Researcher: The target is an acyl dehydratase from Actinomycetes. Its sequence is: MSASTGETTAISAGDELPAFDVRPDPVQLFCYSAITWNPHRIHYDAPYARDVEGYDDVLVHGPLMGSWLMRLCEAWARPWGRVTSMTYRTTTSVHPGTPLTVGGVVTRGGDAPEAEIWVALPDGTRATQGSVSAVRTGGADAAGHTDVTDDRPDGGQQR

The starting design is an 85-residue minibinder: MSVEEIEKIMAEQRRKLQEALEAGNEEEMEKIIEEYVKKLSGDGKPRLTPYEIRFALSVMLSGLYDDSVTIKFPPGDDFYEFEYN

Where does it sit?

Modeller: It covers the target's helices around V27–T36 and P63–E74, the loop holding W37, and the strand running from R82 to T90. All structures and binding effects here are inferred by computation, not observed.

Researcher: The first round is Y36L, in the binder's second helix. What happens?

Modeller: Affinity is expected to stay about the same, so the start remains the working design. Tyrosine only grazes the target's I35. Leucine rests against it, but the binder's V59 loses contact with the target's T36.

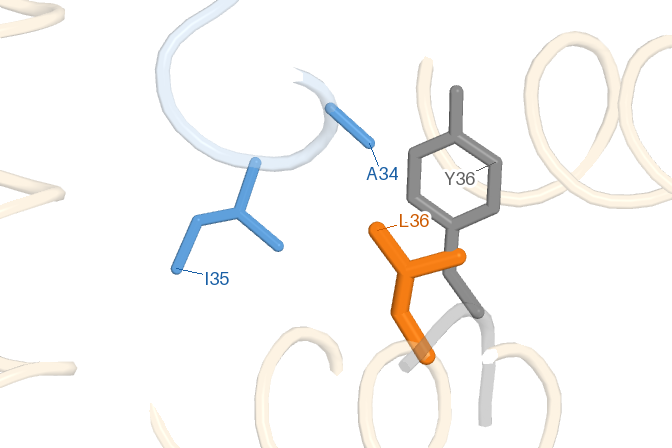
Y36L beside the target's A34 and I35, with the old side chain gray, the new one orange and target residues blue. The close-ups each come from a single predicted structure, whose polar contacts are dashed; the discussion ignores those that don't recur across predictions.

Researcher: And F73M, on the binder's strand?

Modeller: It is expected to enhance affinity, and joins the working design. Methionine keeps phenylalanine's contacts with the target's M70, V83 and T84 and its backbone hydrogen bonds, but leaves S85 and M86. The binder's F55 now reaches M86, so a slimmer, flexible side chain may let its neighbors settle better.

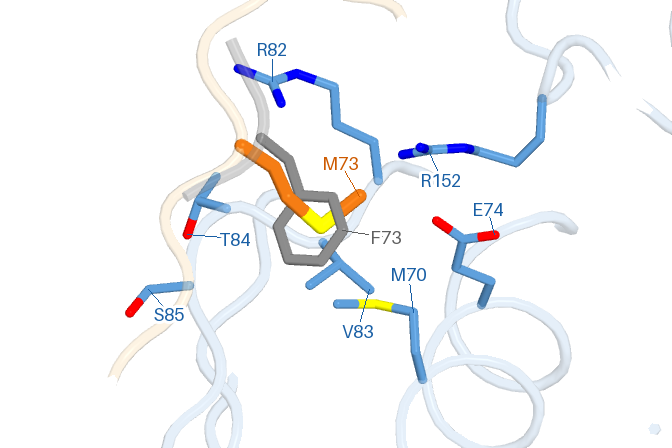
F73M with the target's M70, E74 and R82–S85.

Researcher: What about R14K, in the first helix?

Modeller: A reduction in affinity is expected, so arginine stays. Both side chains lie against the target's W37. Arginine's flat, charged tip may suit the indole ring better, and with lysine the binder's Q13 and V37 also lose the target's I35.

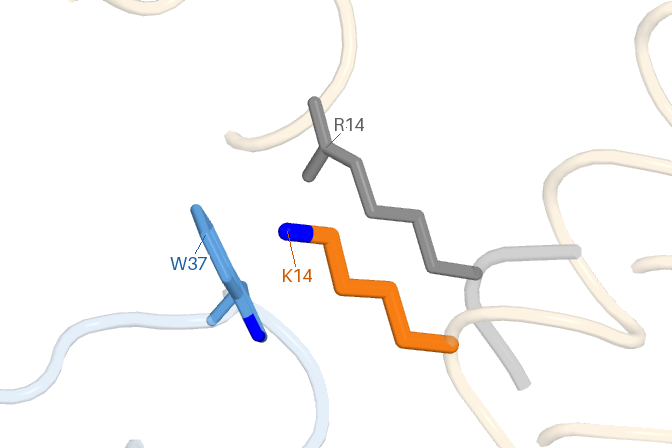
R14K beside the target's W37.

Researcher: How does E52F fare, in the third helix?

Modeller: It is expected to reduce affinity sharply, and is dropped. Glutamate touches the target's L64 and hydrogen-bonds to W68. Phenylalanine is bulkier and cannot accept that bond, which may be why no reliable binding arrangement emerges.

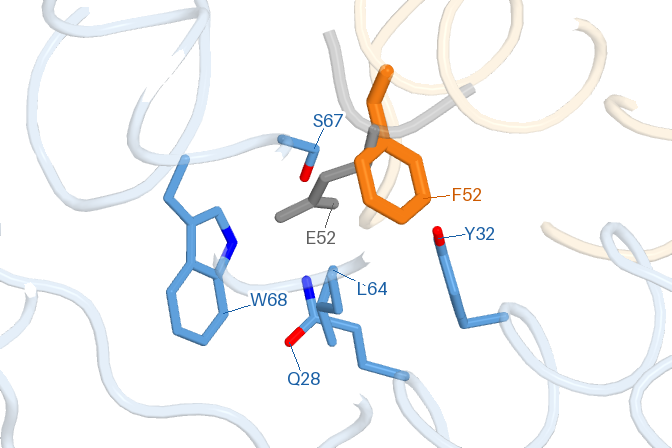
E52F with the target's Y32, L64, S67 and W68.

Researcher: Further along that helix, A56W?

Modeller: A large loss of affinity is expected, so alanine stays. Its methyl group nestles against the target's Y32 and I35. With tryptophan the binder cannot be placed with confidence, suggesting too little room for the rings.

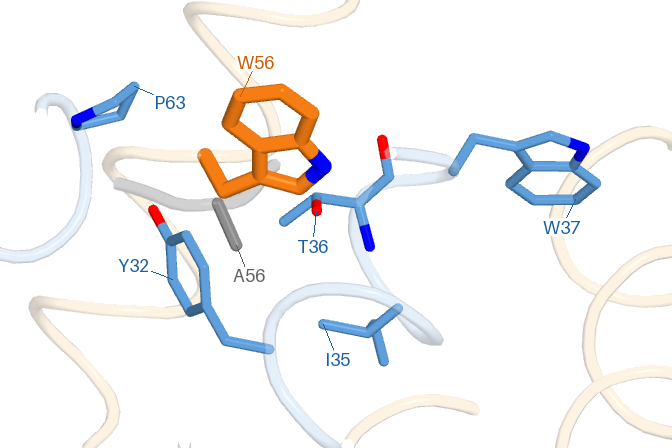
A56W with the target's Y32, I35, T36 and P63.

Researcher: What does R47Q do, in the loop before that helix?

Modeller: The edit is expected to reduce affinity greatly and is not kept. Glutamine preserves arginine's contacts with the target's V27 and C31 and the backbone hydrogen bond to Q28. Being neutral, it loses the salt bridge to D25, a likely cause.

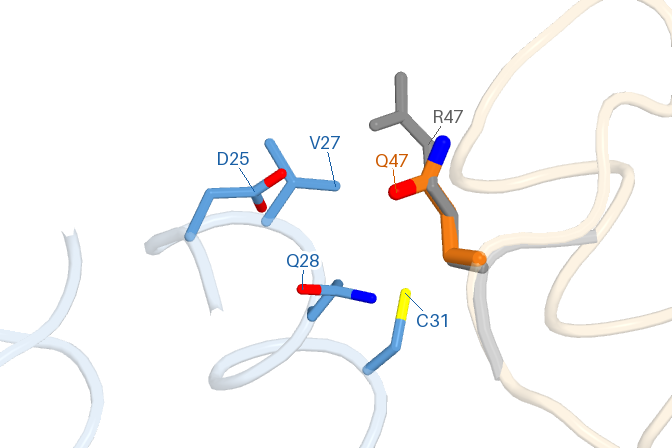
R47Q with the target's D25, V27, Q28 and C31.

Researcher: And R47L?

Modeller: This is also expected to reduce affinity, though less severely, so arginine remains. Leucine keeps the same contacts as glutamine and likewise lacks the salt bridge. Its hydrophobic side chain may suit the target's V27 and C31 better, and new backbone hydrogen bonds from the binder's E52 and A56 to the target's Y32 may soften the loss.

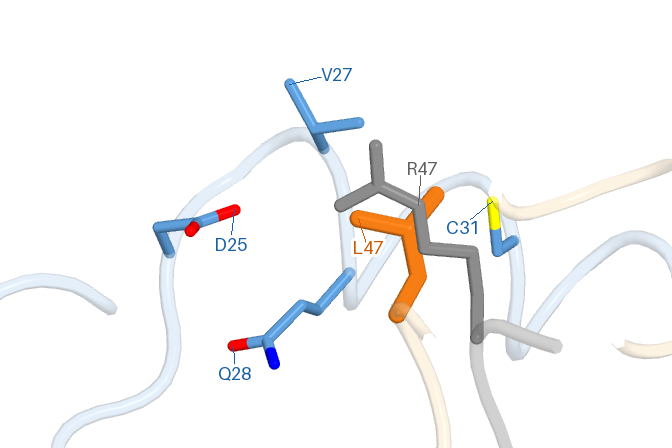
R47L with the target's D25, V27, Q28 and C31.

Researcher: Next is P50L, in the third helix.

Modeller: Lower affinity is expected, and proline stays. It has no lasting contact with the target, and leucine merely brushes the target's R152. Proline's rigidity may help set the start of the helix, though the contacts give no clear explanation.

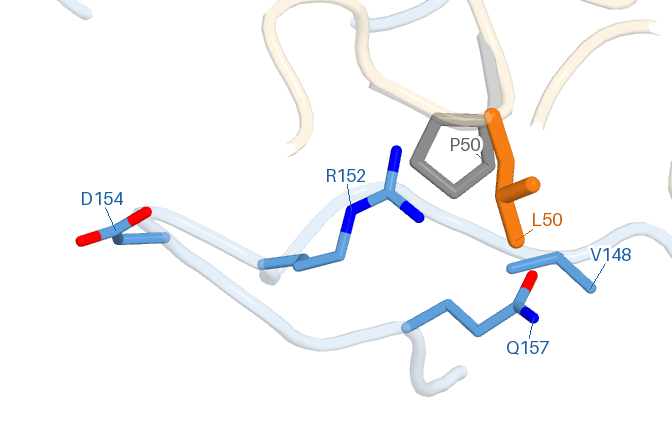
P50L with the target's V148, R152, D154 and Q157.

Researcher: What about G76I, in the loop after the strand?

Modeller: It is expected to reduce affinity and is set aside. Neither residue steadily touches the target, but the binder's R54 and F55 lose the target's P153 and M86, respectively. Glycine may allow a backbone turn that branched isoleucine resists.

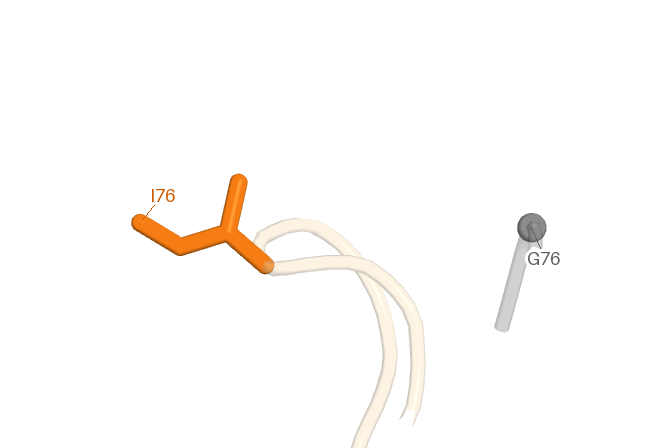
G76I, with the old binder laid onto the new pose and no target residue close enough to draw.

Researcher: Back in the third helix, E52Q?

Modeller: A steep drop in affinity is expected, so glutamate stays. Glutamine is nearly the same size and could still hydrogen-bond to the target's W68, yet no dependable pose results. Bulk therefore cannot explain both edits here, and the charged carboxylate itself seems important.

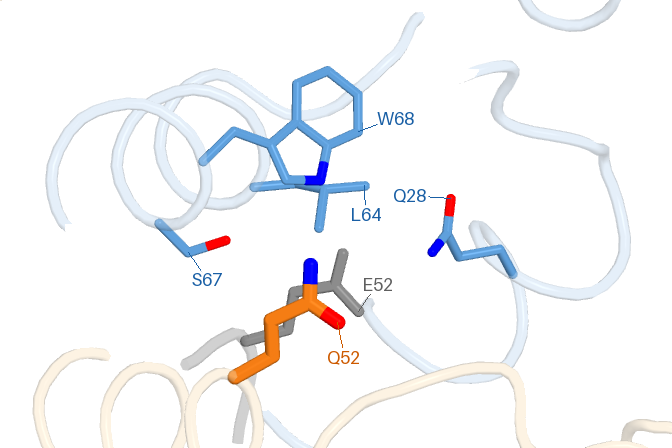
E52Q with the target's Q28, L64, S67 and W68.

Researcher: And P75I, just past the strand?

Modeller: That is expected to reduce affinity, leaving the working design unchanged. Proline lies against the target's R82, whereas isoleucine hardly reaches it. The ring probably holds the loop in a shape that supports this contact.

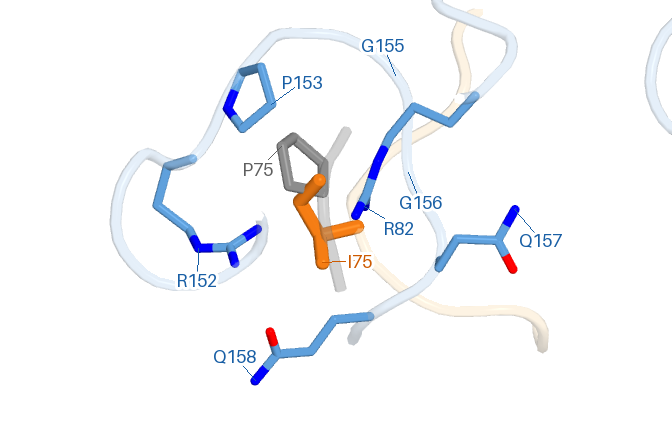
P75I with the target's R82, R152, P153 and G155–Q158.

Researcher: On the strand's other side, D67Y?

Modeller: Affinity is expected to fall, so aspartate is retained. The backbone hydrogen bond to the target's T90 survives, but tyrosine loses aspartate's close packing against that residue. A short polar side chain may fit this turn better.

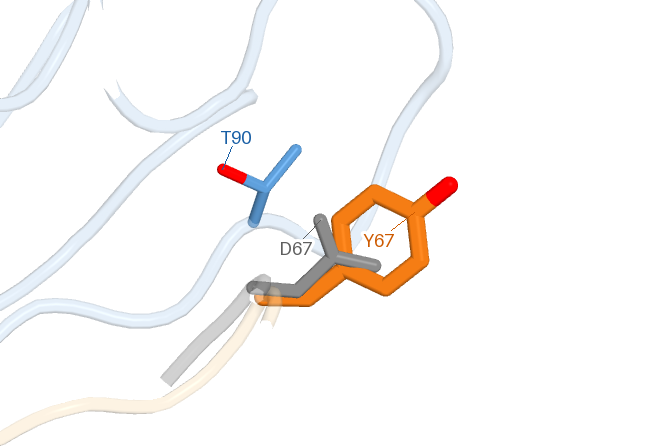
D67Y beside the target's T90.

Researcher: What does A56Y give?

Modeller: It is expected to reduce affinity heavily and is discarded. As with tryptophan, no trustworthy pose replaces the one in which alanine meets the target's Y32 and I35. Both results point to a space too tight for an aromatic ring.

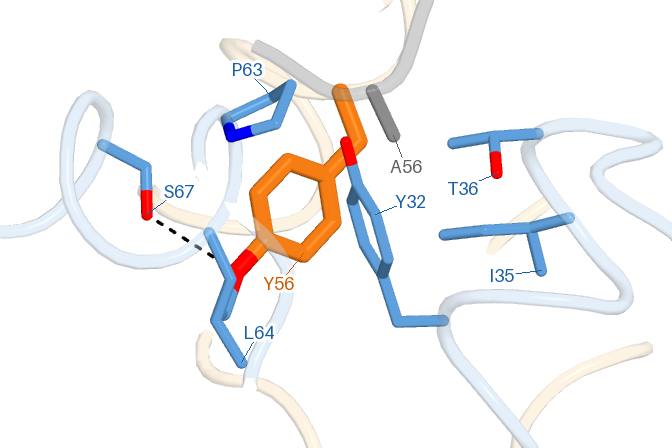
A56Y with the target's Y32, I35, P63 and L64.

Researcher: How about I33N, in the second helix?

Modeller: It is expected to enhance affinity greatly, and enters the working design. Asparagine touches the target's I35 just as isoleucine does, but the pose shifts. In the binder's first helix, V3 now meets the target's D45, and E7 hydrogen-bonds to its Y44. Some contacts go, including the bond from the binder's Y51 to the target's R78. The gain probably comes from this repositioning, though the contacts do not show why asparagine prompts it.

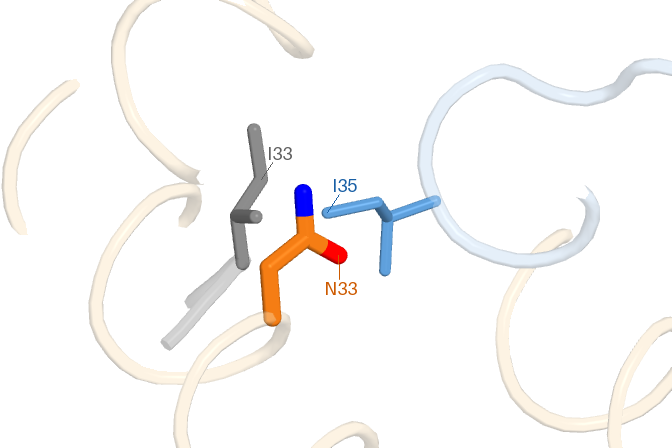
I33N beside the target's I35.

Researcher: And M60A, in the third helix?

Modeller: A major reduction in affinity is expected, so methionine stays. Alanine still touches the target's T36 and W37, but the binder's V3 and E7 lose their hold on the target's D45 and Y44. Methionine's length may fill space that keeps the first helix in position.

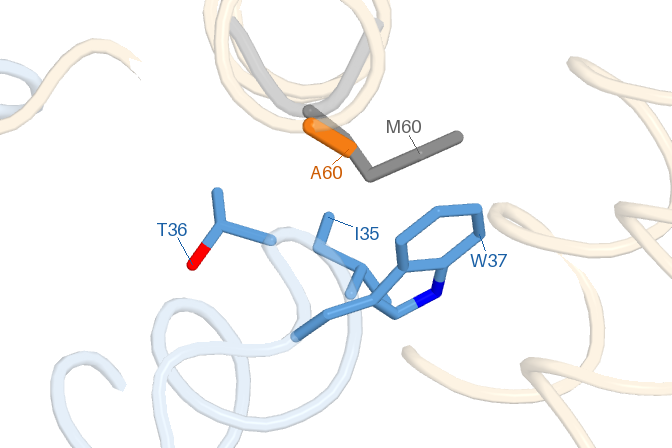
M60A with the target's I35, T36 and W37.

Researcher: Which design comes out best overall?

Modeller: The one carrying F73M + I33N. It has a confidently predicted interface and is expected to enhance affinity greatly over the start. Its sequence is: MSVEEIEKIMAEQRRKLQEALEAGNEEEMEKINEEYVKKLSGDGKPRLTPYEIRFALSVMLSGLYDDSVTIKMPPGDDFYEFEYN

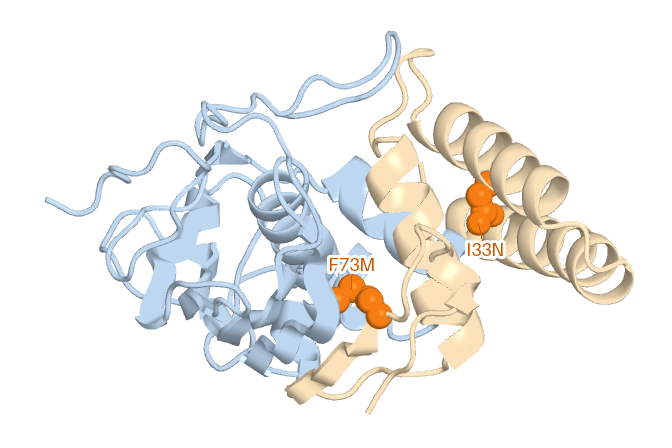
The whole final complex, with the target pale blue, the binder pale orange and the side chains that differ from the start as orange spheres.

Researcher: So what does this target want from a binder?

Modeller: The predictions favor a helix seated between the target's helices, with a strand pairing alongside its T84–T90. On the binder, they favor glutamate at 52 for the target's W68, arginine at 47 for its D25, and a small alanine at 56 against its Y32 and I35. Near the target's W37, they prefer a long methionine at binder position 60 and arginine at 14.

Flexible methionine is favored at binder position 73, and asparagine at 33, which comes with the first helix reaching the target's Y44 and D45. The binder's Y51, F55 and Y65 also contribute contacts, though no round tests them.

The predictions argue most against aromatic rings at binder position 56, removing the charge at 47 or 52, and cutting 60 down to alanine. They also favor leaving the binder's P50, D67, P75 and G76 alone, since larger side chains at each are expected to reduce affinity.